The target is a HicA family protein, the toxin component of a bacterial toxin-antitoxin system. HicA toxins are small proteins that cut messenger RNA. The binder is an antibody Fv, and residues are numbered sequentially along each chain.

Target sequence: MTPKEVVKALEKDGFTVVRVKGSHYQLKKGNLLVTVPMHGGDLSKTTLRSVLRQAKMRAEDLLEFL

Starting design: VH: QVQLQESGPGLVKPSETLSLTCTVSGGSITDGINLLGWIRQPPGKGLEWIGSILDGDLTYYNPSLKSRVTISVDTSKNQFSLKMNSMTAADTAVYYCARAPMDGDDEDSELEANLLEYWGQGTLVTVSS VL: QSALTQPPSVSGAPGQRVAISCTGSSATIGEDVDVHWYQQLPRTAPKLLIYGSSKRPSGVPDRFSGSQSGTSASLVITGLQPEDEADYFCQSLDTSINSSVFGTGTKVTVL

Everything below is computed rather than measured: the structures are modelled, and each outcome is a model's own judgement of the interface.

In the starting design, VH covers most of the site. CDR-H2 sits over a target helix: D57 pairs with the target's K4, L58 packs against K8 and Y25, and Y60 hydrogen-bonds to E11. CDR-H3 runs beside a target strand, where S109, L111 and A113 form backbone-to-backbone hydrogen bonds with G22, V20 and V18. Acidic E110 and E112 both reach the target's R19. VL closes the other side. In CDR-L1, D32 pairs with the target's K28 and D34 with R19, while L93, T95 and N98 of CDR-L3 gather around T16. The target surface is thus a mixture of basic side chains, nonpolar valines and one notable acid, E11.

Round 1: VL G30D

This edit is in CDR-L1, near the target's K28. G30 has no side chain to offer and makes no steady contact with the target. With aspartate in its place, the design is expected to be a stronger binder, and G30D is carried into the current lead. D30 forms a salt bridge with the target's K28, joining the one already made by VL D32. The likely reason is simple charge attraction: a negative side chain now faces a positive one.

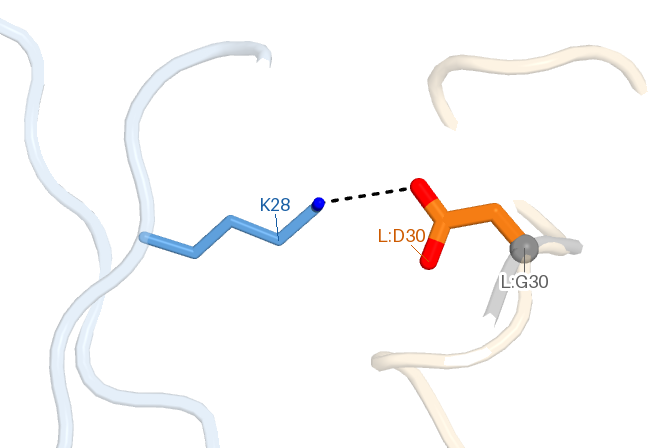
VL G30D beside the target's K28, with the old side chain in gray, the new one in orange and the target's residues in blue. Here and below, any dashes link polar atoms that lie close in one sampled model; the text counts only contacts that most of the models share.

Round 2: VL V33G

V33 is also in CDR-L1, where its side chain packs against the target's K28. The edit cuts it back to glycine. Predicted affinity decreases, so V33 stays. G33 makes no steady contact with the target, and across the interface VH L58 also loses its packing on the target's Y25. The local loss probably matters, since glycine has no side chain with which to replace valine's packing.

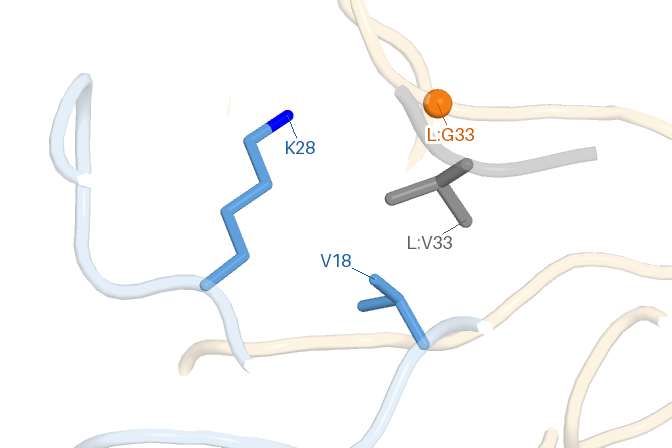
VL V33G, with the target's V18 and K28.

Round 3: VH L111E

L111 lies in the middle of CDR-H3, joined to the target's V20 by a backbone-to-backbone hydrogen bond. The edit exchanges its nonpolar side chain for a charged one. The result is expected to be a weaker binder than the current lead, which keeps L111. The hydrogen bond to V20 survives, as it does not depend on the side chain, but VH L58 no longer packs on the target's Y25. A charged group close to nonpolar V20 may be unfavorable, although the contacts alone do not settle the matter.

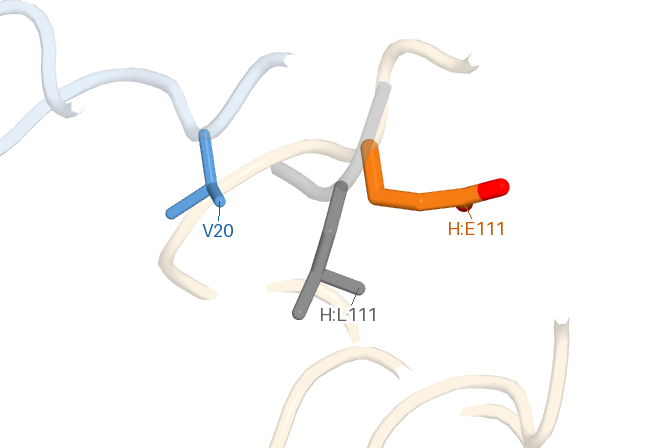
VH L111E beside the target's V20.

Round 4: VH D106R

D106 is in CDR-H3 at the margin of the interface, with only a marginal contact to the target's G22. The edit reverses its charge. Predicted affinity is essentially unchanged, and the current lead keeps D106. R106 finds no steady partner on the target. With so little contact before or after, this position probably has little influence on the interface.

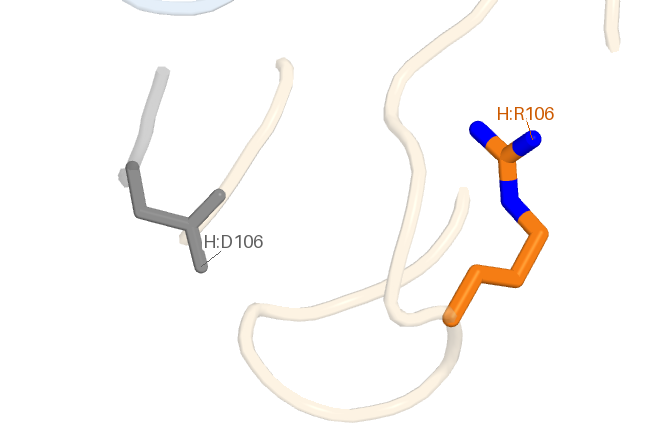
VH D106R, with the old binder laid onto the new pose and no target residue close enough to be drawn.

Round 5: VH A113I

A113 sits in CDR-H3 against the target's V17 and V18, and its backbone hydrogen-bonds with that of V18. Isoleucine keeps the position nonpolar but makes it considerably larger. This version is expected to bind less strongly than the current lead, so A113 is retained. The listed contacts are the same as before: packing on V17 and V18, plus the backbone hydrogen bond. They do not explain the decline. One possibility is that the bulkier side chain is a tight fit.

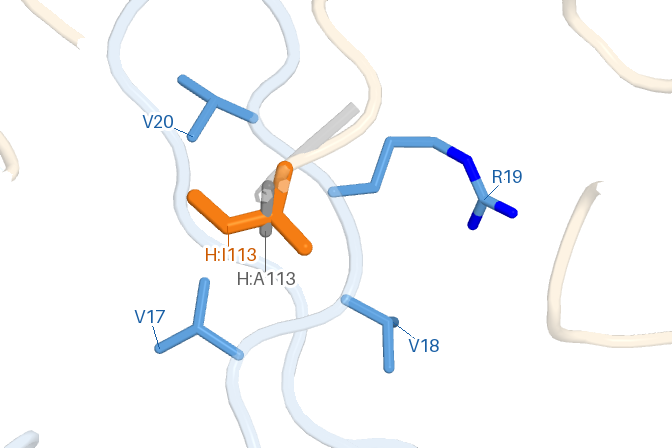
VH A113I, with the target's V17, V18, R19 and V20.

Round 6: VH E112S

E112, next along CDR-H3, makes a salt bridge with the target's R19. The edit puts a short, uncharged serine there. Predicted affinity increases, and E112S joins G30D in the current lead. S112 only grazes the target's V18 and R19, so the improvement comes despite a lost salt bridge. A plausible reading is that R19, which also pairs with VL D34, gains little from an additional acid here.

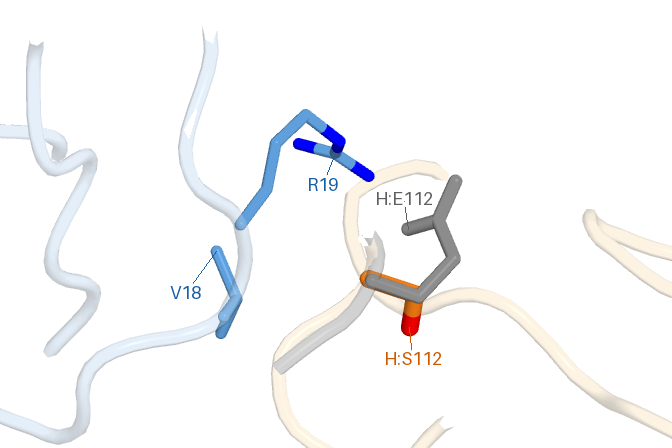
VH E112S, with the target's V18 and R19.

Round 7: VH D57E

D57 is in CDR-H2 above the target's helix, where it packs on K4 and forms a salt bridge with it. Glutamate carries the same charge on a longer side chain. The edited design is predicted to be a stronger binder, and D57E is added to the current lead. E57 keeps its pairing with the target's K4 and adds a second salt bridge, to K8. Nearby, VH D55 now packs on K4, and VH L58 packs on both K4 and V7. The extra length probably helps one acid serve two lysines.

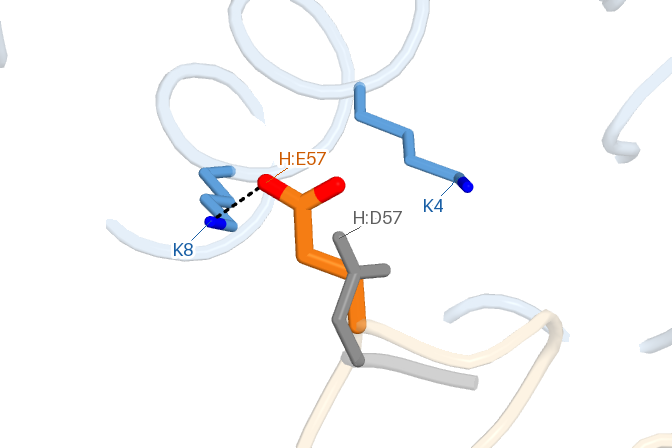
VH D57E, with the target's K4 and K8.

Round 8: VH S112D

The next edit returns to position 112, where the current lead has a serine that makes only slight contact with the target's V18 and R19. Aspartate restores a negative charge, one carbon shorter than the original glutamate. Predicted affinity decreases, and S112 stays. D112 does form a salt bridge with the target's R19, yet packing is lost elsewhere: VH L54 on V20, VH L58 on K4 and VL D30 on K28. As with the original E112, the charge pairing does not appear to repay the cost of an acid here.

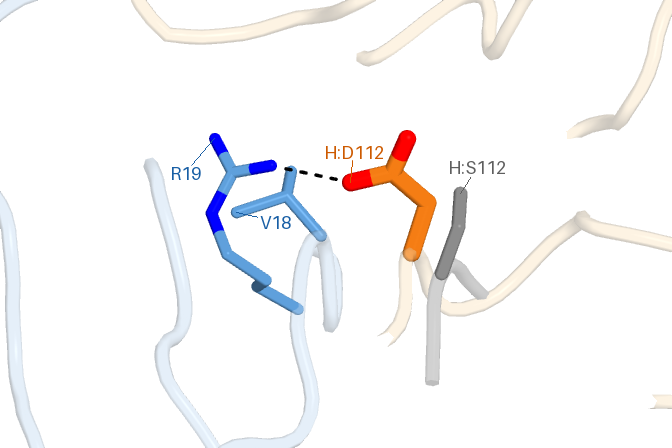
VH S112D, with the target's V18 and R19.

Round 9: VL N98D

N98 is in CDR-L3. In the current lead it packs on the target's T16 and hydrogen-bonds to E11. The edit to aspartate barely changes the size of the side chain but makes it negative. Predicted affinity drops sharply, and N98 is kept. D98 still packs on T16, but it now places a negative charge close to the target's negative E11. VH L54 also loses contact with V20, and VH L58 with K4 and Y25. Repulsion between like charges is the likely cause.

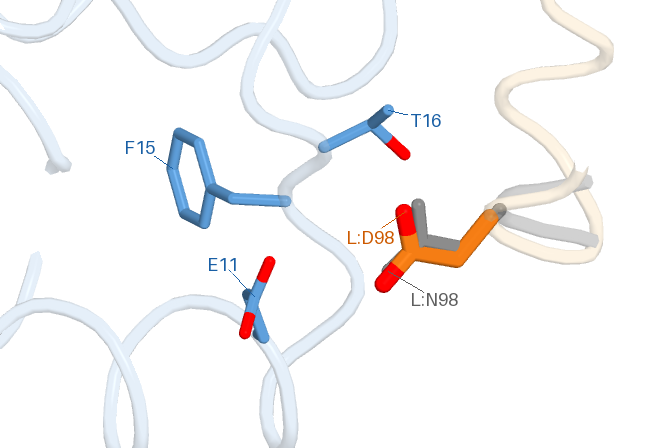
VL N98D, with the target's E11, F15 and T16.

Round 10: VH A113K

Position 113 is tried again. A113 still packs on the target's V17 and V18 and shares a backbone hydrogen bond with V18. Lysine brings both length and a positive charge. The edited design is expected to be a much weaker binder, so alanine remains. K113 keeps all of those local contacts, but VH L54 loses its packing on V20, and VH D55 loses both its packing on K4 and its salt bridge there. A long, charged side chain is probably a poor match for the space beside two valines.

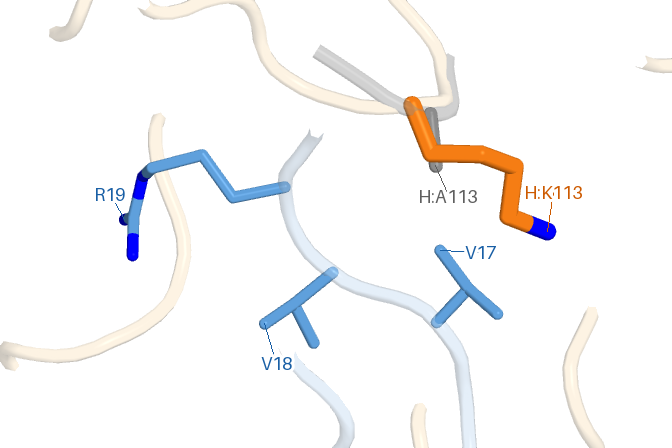
VH A113K, with the target's V17, V18 and R19.

Round 11: VH A113L

Here A113, with the same contacts to the target's V17 and V18, becomes leucine, which is larger but uncharged. Predicted affinity falls by a wide margin, and the current lead is unchanged. L113 keeps the packing and the backbone hydrogen bond. The losses are in CDR-H2: L54 leaves V20, D55 loses its hydrogen bond to Y25, and L58 no longer packs on K4. Since this side chain is nonpolar, size looks a likelier problem than charge alone.

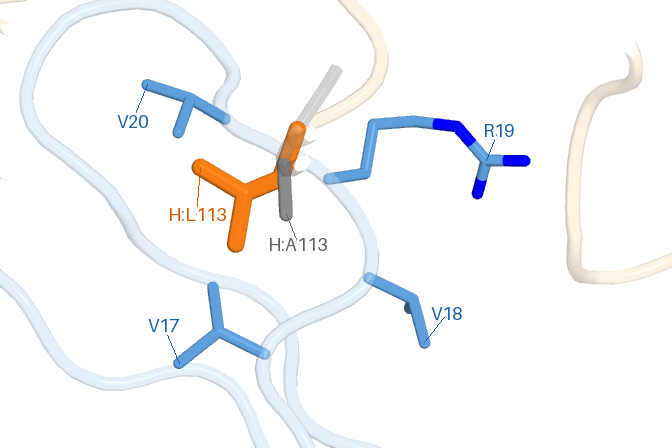
VH A113L, with the target's V17, V18, R19 and V20.

Round 12: VH E110L

E110 is in CDR-H3. It paired with the target's R19 in the starting design, but in the current lead it packs on K21 and forms a salt bridge with it. Leucine removes the charge. The design is expected to be a weaker binder, and E110 stays. L110 packs on the target's R19 and K21, while VH L54 loses V20 and VH L58 loses K4 and V7. Nonpolar packing probably cannot make up for the lost charge pairing beside these basic residues.

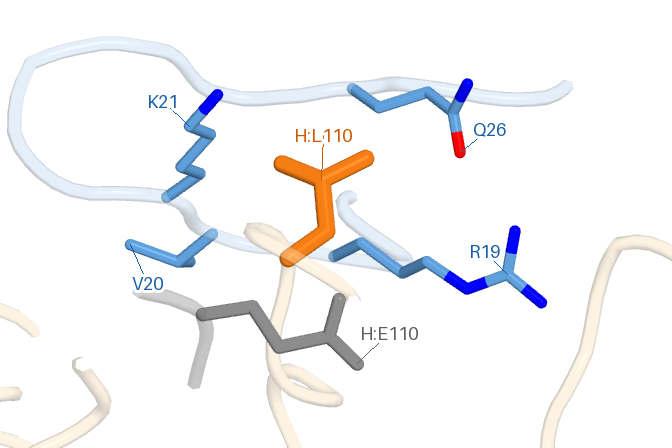
VH E110L, with the target's R19, V20, K21 and Q26.

Round 13: VH A113M

A113 is edited once more, this time to methionine, a long, flexible and nonpolar side chain. The alanine's contacts are those already described, with the target's V17 and V18. Predicted affinity decreases strongly, and A113 is retained. M113 makes the same local contacts, but VH L54 loses V20, and VH D55 loses its packing and salt bridge with K4. Flexibility does not rescue the larger side chain, which again suggests that space is limited.

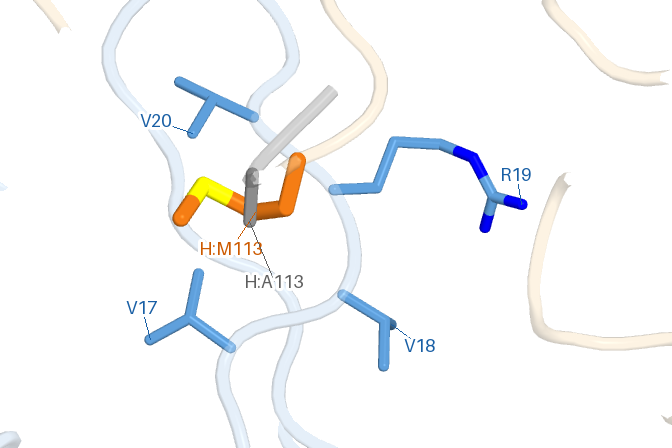
VH A113M, with the target's V17, V18, R19 and V20.

Round 14: VH S112G

S112, which touches the target's V18 and R19 only lightly, is reduced to glycine. The prediction is level with the current lead, which keeps serine. G112 has the same slight contacts. Elsewhere the changes are mixed: VH I33 gains packing on Y25 and the backbone of VL E31 gains a hydrogen bond to R19, while VH L54 loses V20, VH L58 loses K4 and VH S109 loses its backbone hydrogen bond with G22. The serine side chain itself probably contributes little.

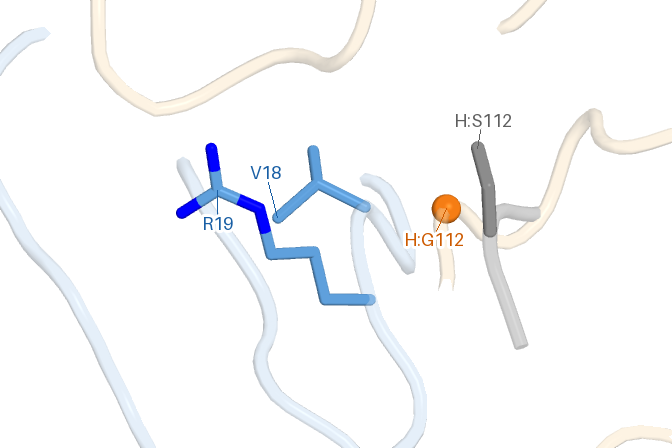
VH S112G, with the target's V18 and R19.

Round 15: VH D55Y

D55 in CDR-H2 has several roles: it packs on the target's K4, forms a salt bridge and a backbone hydrogen bond with it, and hydrogen-bonds to Y25. Tyrosine offers a large aromatic ring instead. Predicted affinity decreases, and D55 remains. Y55 packs on K4, Y25 and M38, and its side chain hydrogen-bonds to the backbone of M38. However, the links to K4 through charge and backbone are gone, and VH L54 and L58 lose packing on V20, K4 and V7. The new contacts probably do not replace the lost charge pairing.

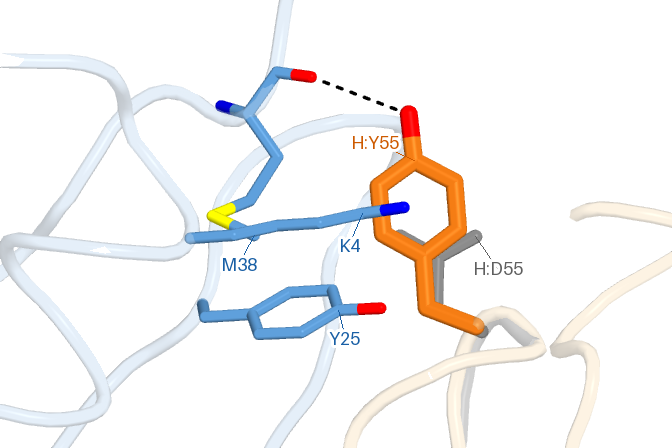
VH D55Y, with the target's K4, Y25 and M38.

The best design overall is the lead from round 7, which combines VL G30D, VH E112S and VH D57E. It is predicted to be a far stronger binder than the starting design, with moderate confidence in its modelled interface.

Final design: VH: QVQLQESGPGLVKPSETLSLTCTVSGGSITDGINLLGWIRQPPGKGLEWIGSILDGELTYYNPSLKSRVTISVDTSKNQFSLKMNSMTAADTAVYYCARAPMDGDDEDSELSANLLEYWGQGTLVTVSS VL: QSALTQPPSVSGAPGQRVAISCTGSSATIDEDVDVHWYQQLPRTAPKLLIYGSSKRPSGVPDRFSGSQSGTSASLVITGLQPEDEADYFCQSLDTSINSSVFGTGTKVTVL

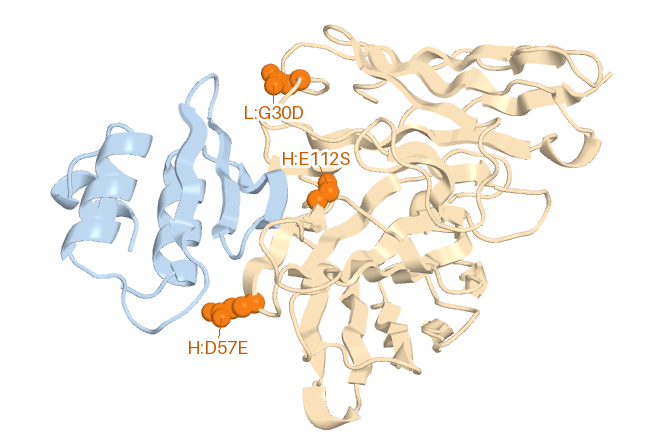
The whole final complex, with the target in pale blue, the binder in pale orange and the side chains that differ from the start shown as orange spheres.

What this target wants from a binder

The predictions favor acidic side chains opposite the target's lysines. In VH, E57 reaches K4 and K8, D55 holds K4, and E110 faces K21; in VL, D30 and D32 meet K28. Replacing D55 with tyrosine or E110 with leucine is predicted to weaken binding, even though each newcomer finds packing of its own.

More acid is not always better, however. At VH 112, beside R19, serine and glycine are predicted to do about equally well, and both glutamate and aspartate do worse despite their salt bridges. At VL 98, close to the target's E11, neutral asparagine is strongly favored over aspartate.

Beside V17 and V18, VH 113 should stay small. Isoleucine, leucine, methionine and lysine are all predicted to be worse than alanine, although the local contacts persist each time, so limited space is an inference. Nonpolar side chains are favored at VH 111 and VL 33, each on the evidence of a single edit. VH 106 seems to matter little.

In short, the predictions favor matching acids to lysines, keeping acids away from E11, and leaving CDR-H3 slim where it runs along the valines.